Mutations in a minibinder against a HigB family toxin

The target was a type II toxin-antitoxin system HigB family toxin from Bacteroidota.

Target sequence: MKVHLIKESTIDRFTLDHARSKSSFDEWLKKLKTAIWHSPADIRGSYPAADLLGNGSDRVIFDIGGNNYHMVCKYFFGPNRVHLSICWIGTHAEYTHLCRRGLQYPIYIY

Starting binder sequence: MSLLERIIELLREMGNPDADFFIEVLKYEFEDDDDEGKISRSEFRRLARKFLKDEEDFEAVERFINQ

A model of the two together, with the target as the first chain:
Amino acid sequence: MKVHLIKESTIDRFTLDHARSKSSFDEWLKKLKTAIWHSPADIRGSYPAADLLGNGSDRVIFDIGGNNYHMVCKYFFGPNRVHLSICWIGTHAEYTHLCRRGLQYPIYIY
Amino acid sequence: MSLLERIIELLREMGNPDADFFIEVLKYEFEDDDDEGKISRSEFRRLARKFLKDEEDFEAVERFINQ
């Protein structure tokens, strides 16, 4: 199934504040447009460094620009598409802090 | 209004990110179906259990289905 990206504007806002990240997000987006996923494991086929957070969360963490930025997404495998919603983006330091509080599981940015 | 449109209206009234994600999924999967709003009440209930973590939100779905 092809991927339906939700909340792409979150990337736009982040790259305005972090201009050095823009090319890395553009690369991530281009690869996503050609991705075909049938299960959560296929996400790692497209993005080998992706971190699947495990049972019940339906969350995946993408490394953007190597280890510089992290993007928390939530996924749902629908009948016709994989739906991928961007929940949070931050620097590595911000992601480390997020994880110390266990927020990688519930966080959403509006 | 179609069943799908009434479902989306219900979810918008909840005003939380789980409901918003569910709306985007429903619009993408069902809105362009040639068979106009082919989501059934039972399929809506099944999906709502997966998306809506707040028990009051799920109770609103149950009331909607049983009307």

All structures and outcomes here were computed, so every verdict rests on a predicted interface and none on a measured affinity.

The first mutant carried Phe21→Leu, in the binder's second helix. The original phenylalanine lay against Ile6, Lys74, Phe76, His83 and Ser85 on the target's strands. Predicted affinity fell sharply, and the starting design remained the baseline. The mutant could not be placed on the target with confidence, so its contacts were unknown. Leucine is hydrophobic but lacks a broad, flat ring, and it probably could not cover the same surface.

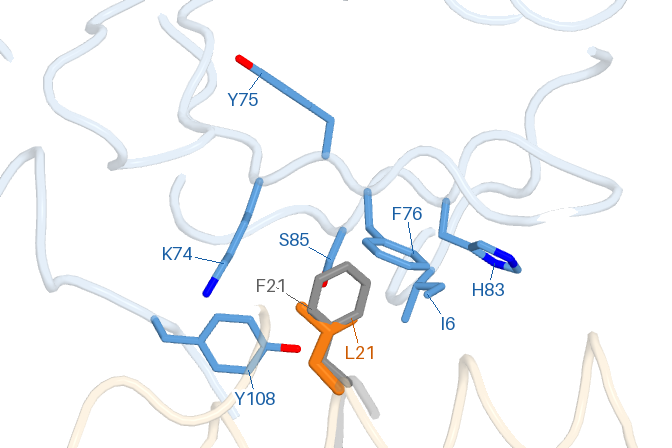
Binder Phe21→Leu, with the old side chain in gray, the new one in orange and target residues, including Ile6, Lys74, Phe76 and His83, in blue. In every panel, a dashed line is a polar contact in that particular model; some don't hold up in repeat predictions, and the text doesn't count them.

Phe51→Tyr added a hydroxyl to a ring in the binder's third helix that rested on target Phe76. This mutant underperformed in silico. The tyrosine still met Phe76 and also reached target Lys74. Binder Tyr28 lost its hydrogen bond to target Arg81, and binder Lys53 was no longer close to the like charge of Lys74. A larger, more polar side chain may have fitted less well here, despite touching more of the target.

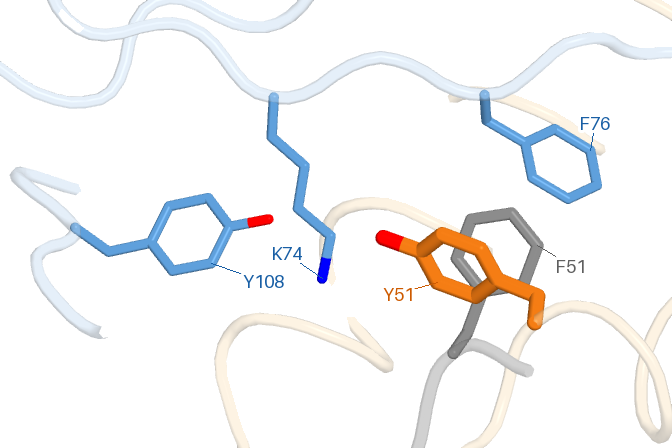
Binder Phe51→Tyr with target Lys74, Phe76 and Tyr108.

Phe21→His returned to the binder ring that covered the target's strands around Ile6 and Phe76. The result was a far poorer predicted binder, with no reliable bound arrangement. Histidine is aromatic, but it is smaller and much more polar than phenylalanine. Taken with the leucine mutant, this suggested that the position needed a large ring and hydrophobic character together.

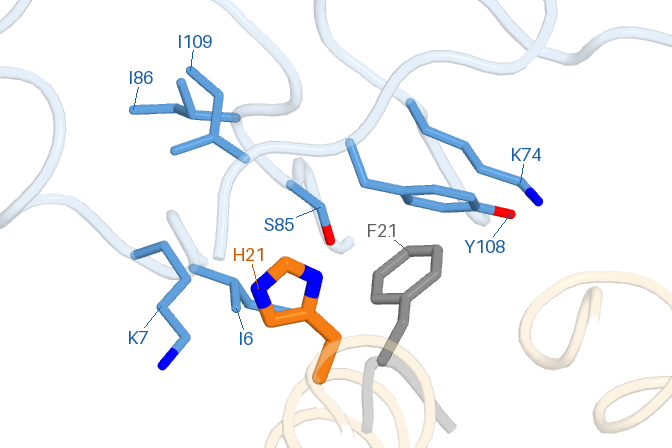
Binder Phe21→His with target residues including Ile6, Lys74, Ser85 and Tyr108.

Glu29→Thr altered the second helix where it met a target loop. The glutamate lay against target Gly78, Pro79, Asn80 and His83, and it hydrogen bonded to the backbone of Asn80 and Arg81 as well as to the side chains of Asn80 and His83. The mutation was computed to be unfavorable. Threonine only grazed His83, although binder Lys50 gained a contact with target Phe76. A short, neutral side chain presumably could not replace a carboxylate that reached into the loop and accepted its hydrogen bonds.

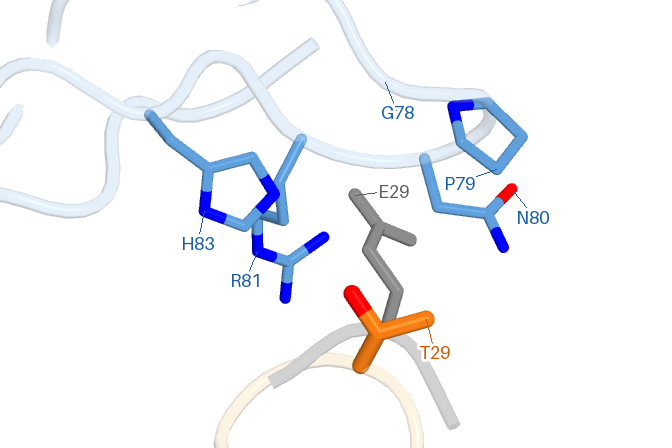
Binder Glu29→Thr with target Gly78, Pro79, Asn80, Arg81 and His83.

Phe51→Leu put an aliphatic side chain in place of the third-helix ring that touched target Phe76. Predicted affinity rose, and this mutant became the baseline. Leucine kept the contact with Phe76, binder Lys50 joined it there, and binder Tyr28 lost its hydrogen bond to target Arg81. That bond had also vanished with tyrosine at position 51, so it did not distinguish the outcomes. More likely, a compact nonpolar residue let the helix settle more comfortably against Phe76.

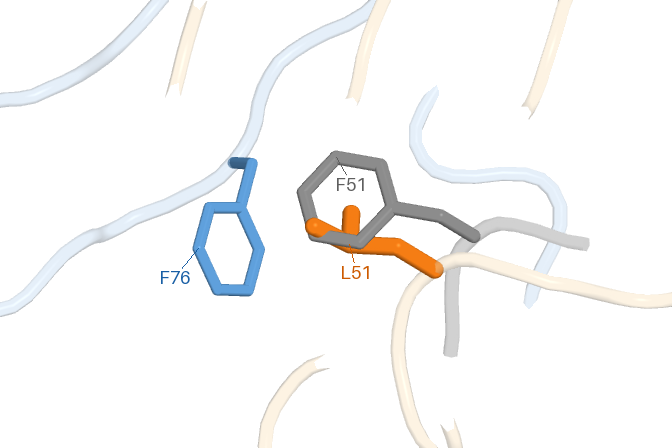
Binder Phe51→Leu with target Phe76.

With Leu51 carried forward, Met1→Gln changed the binder's first residue, which had no lasting contact with the target. Predicted affinity was essentially unchanged, and the mutation was not kept. Glutamine also stayed off the target, as might be expected at a loose chain end. A salt bridge between binder Asp18 and target Lys74, seen earlier in the starting design, showed up in this model without any evident benefit.

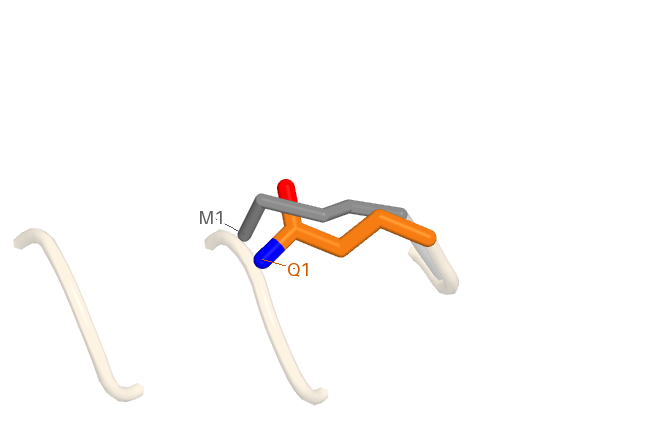
Binder Met1→Gln, with no target residue near enough to be drawn.

Tyr28→Phe removed the hydroxyl from a second-helix residue that lay against target His4, Arg81 and His83. The mutant performed about as well as the baseline in silico and was set aside. Phenylalanine touched the same residues, and binder Asp18 again paired with target Lys74. The hydroxyl seemed dispensable, which made sense given that its bond to Arg81 was already absent from the baseline.

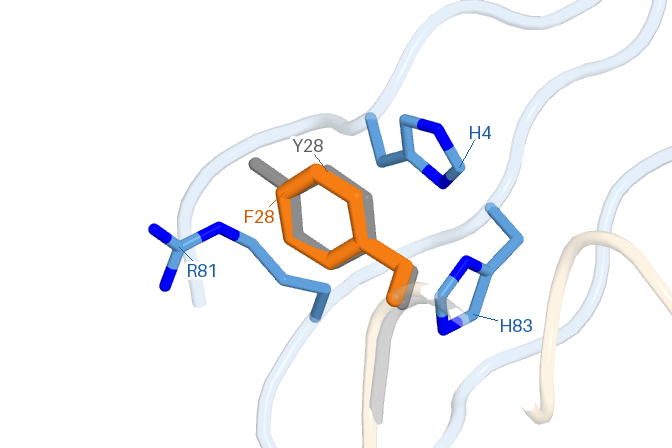
Binder Tyr28→Phe with target His4, Arg81 and His83.

Glu24→Lys reversed the charge of a second-helix residue that leaned on target Ile6. This was computed to be strongly unfavorable. Lysine still touched Ile6, and the bridge from binder Asp18 to target Lys74 was present, but binder Pro17 lost contact with target Tyr108 and Tyr110. The glutamate may have supplied a useful negative charge near basic target residues such as Lys7, although it had shown no salt bridge of its own.

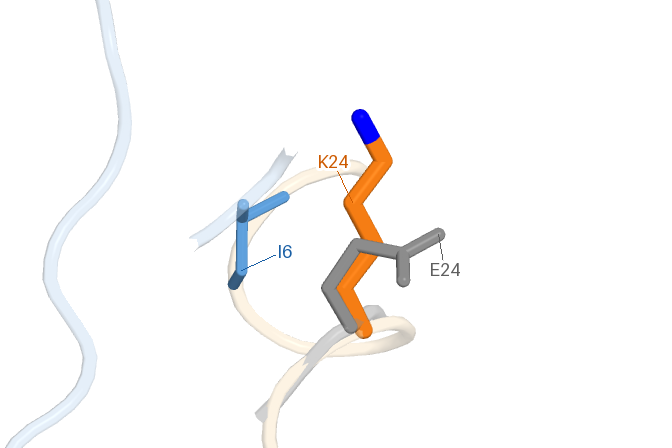
Binder Glu24→Lys with target Ile6.

Glu24→Leu placed a hydrophobic residue where the same glutamate had met target Ile6. Predicted affinity fell steeply. Leucine kept that contact and binder Leu47 reached target Pro79, while binder Pro17 came away from target Tyr110 and binder Phe21 from target His83. Both replacements at position 24 had thus removed the carboxylate and disturbed contacts elsewhere. The acid may have helped to position the helix, and a hydrophobic neighbor on the target was a poor guide to what belonged here.

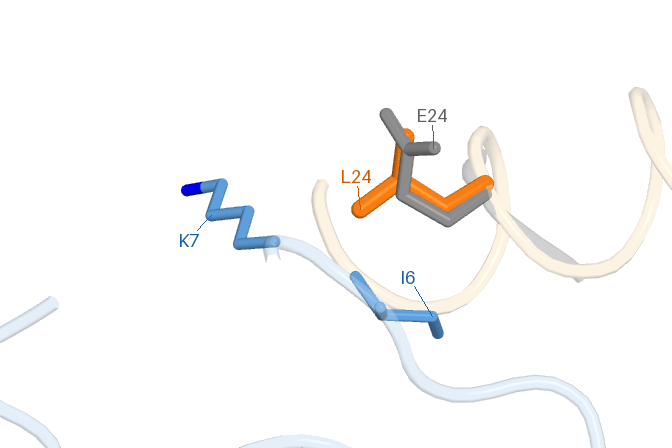
Binder Glu24→Leu with target Ile6 and Lys7.

Glu29→Asp shortened the binder side chain that hydrogen bonded to the target's Asn80 and Arg81 backbone and to the Asn80 and His83 side chains. The mutant was a poorer predicted binder. Aspartate kept the bonds to the backbone and His83 and lay against Arg81, but it lost the bond to the Asn80 side chain. Binder Phe30 settled on target Pro79, and binder Asp18 paired with target Lys74. Charge alone was apparently insufficient, and the extra methylene of glutamate probably gave the carboxylate a better reach.

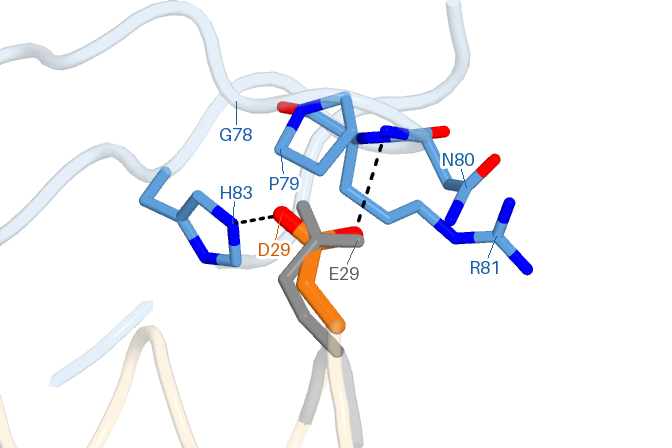
Binder Glu29→Asp with target Pro79, Asn80, Arg81 and His83.

Asn16→Ser changed a binder loop residue that made no persistent contact with the target. The mutation was computed to be neutral, and the baseline stood. Serine made no such contact either. Salt bridges appeared from binder Asp18 to target Lys74 and from binder Lys53 to target Asp58. Ion pairs exposed to water often contribute little, which could explain why these brought no gain.

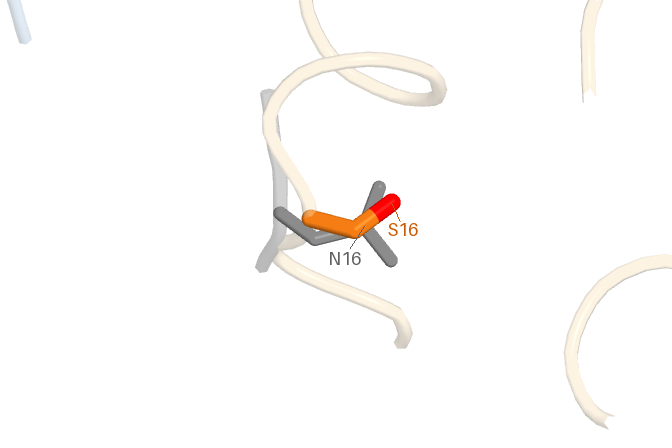
Binder Asn16→Ser, with no target residue within the view.

Glu29→Lys put a positive charge in place of the binder carboxylate held by the target's Asn80, Arg81 and His83. It underperformed by a wide margin in silico, and no dependable model of the complex emerged. The lysine ammonium group donates hydrogen bonds and cannot accept them, so it was probably mismatched with the loop's backbone NH groups and may have been repelled by Arg81. Shortening the acid or removing its charge had been costly in the predictions, and reversing the charge cost more.

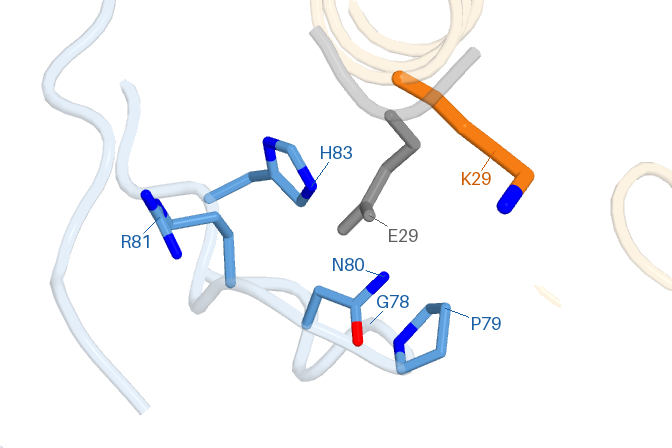
Binder Glu29→Lys with target Gly78, Pro79, Asn80, Arg81 and His83.

Glu43→Pro lay in the binder's third helix, where the glutamate only brushed target Pro79. Predicted affinity fell. Proline made no steady contact with the target, but the loss of so light a touch hardly explained the result. Proline lacks a backbone NH and restricts the chain, so it may have distorted the helix that carried Leu51.

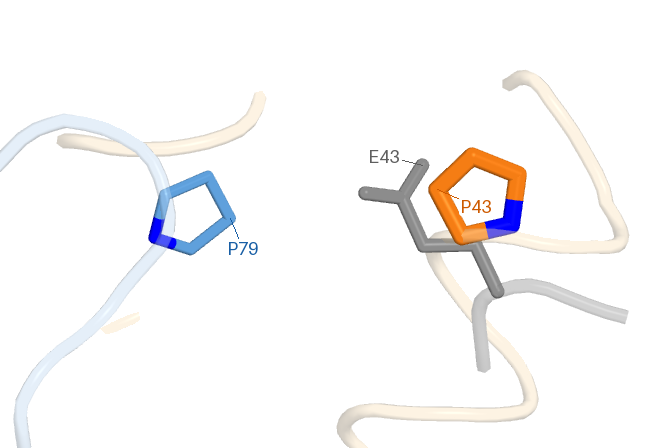
Binder Glu43→Pro with target Pro79.

Phe30→Val reduced the bulk of a second-helix residue that made only glancing contact with target Pro79. This mutant was a poorer predicted binder than the baseline. Valine did not stay on the target, and binder Tyr28 lost its contacts with target Arg81 and His83. Binder Glu29 gained one with target Gly78, and binder Asp18 bridged to target Lys74. The ring may have supported this end of the helix, holding its neighbors in place while contributing little directly.

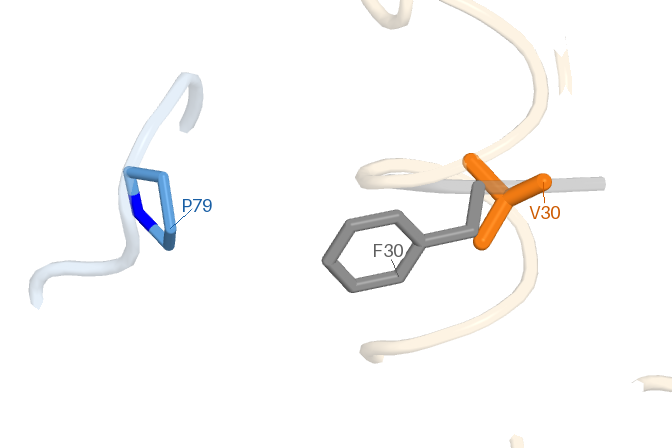
Binder Phe30→Val with target Pro79.

Val25→Tyr enlarged a second-helix residue that sat against target Phe76 and His83. The computed effect was highly unfavorable, and the binder's position on the target became uncertain. Valine lay a helical turn from both Phe21 and Glu29 on the binder's contact face. There was probably too little room for a tyrosine, which could have pushed both of them off the target.

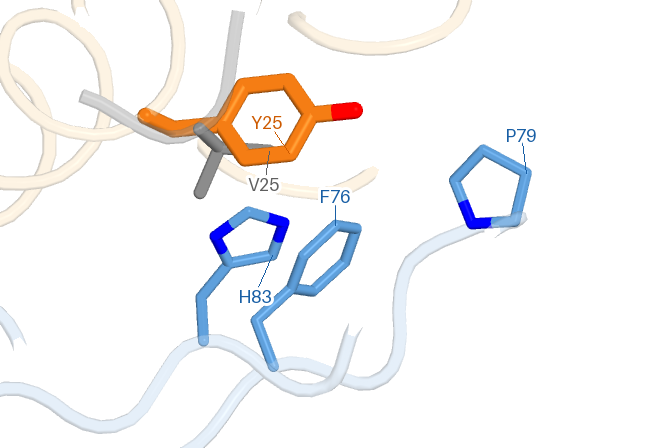
Binder Val25→Tyr with target Phe76, Pro79 and His83.

Tyr28→Val replaced the binder ring lying against target His4, Arg81 and His83 with a small branched side chain. The mutant outperformed the baseline in silico and replaced it. Valine touched the same target residues, and binder Asp18 paired with target Lys74. That bridge had also accompanied neutral and unfavorable mutations, so it was an unconvincing cause. Since phenylalanine had made no difference here, reduced bulk may have allowed a closer fit, though the contacts alone did not explain the gain.

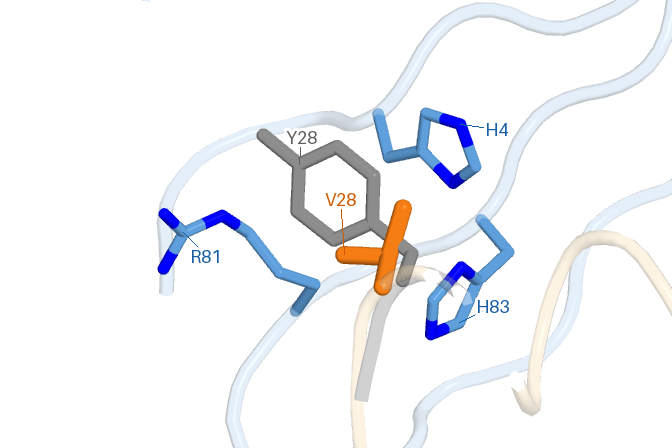
Binder Tyr28→Val with target His4, Arg81 and His83.

The best design overall carried Tyr28→Val + Phe51→Leu. It was a far better predicted binder than the starting design, and its interface was modelled with confidence.

Final binder sequence: MSLLERIIELLREMGNPDADFFIEVLKVEFEDDDDEGKISRSEFRRLARKLLKDEEDFEAVERFINQ

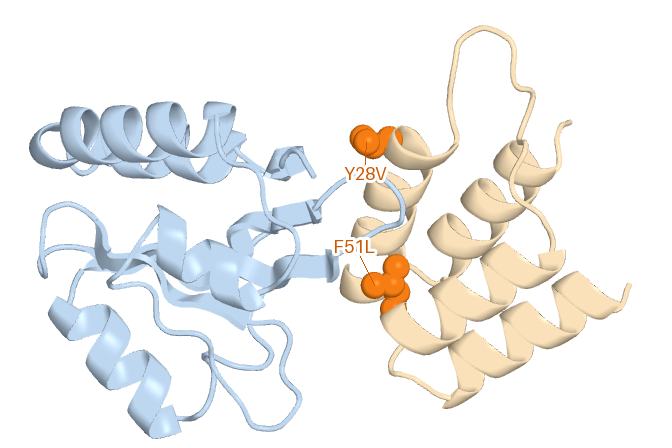
The whole final complex, with the target in pale blue, the binder in pale orange and the side chains of Tyr28→Val + Phe51→Leu as orange spheres.

The predictions favored a binder whose second helix carried the interface. They preferred a large hydrophobic ring at binder position 21, over target Ile6, Lys74, Phe76, His83 and Ser85, and the small valine at 25, against target Phe76 and His83. Glutamate was preferred at 29, where it accepted hydrogen bonds from the target's Asn80, Arg81 and His83, and at 24, beside target Ile6. Compact aliphatic residues were favored over aromatic ones at binder position 28, facing target His4, Arg81 and His83, and at 51, which joined binder Leu47 and Lys50 on target Phe76. Binder Pro17 on target Tyr108 and Tyr110, and binder Asp18 opposite target Lys74, completed the interface but were never mutated.

The predictions weighed most heavily against a smaller or more polar residue at binder position 21, a bulky ring at 25, lysine or leucine at 24, and a positive charge at 29. They also disfavored shorter side chains at 29, valine in place of Phe30, proline at 43 and tyrosine at 51, while the changes tried at 1 and 16 made no appreciable difference.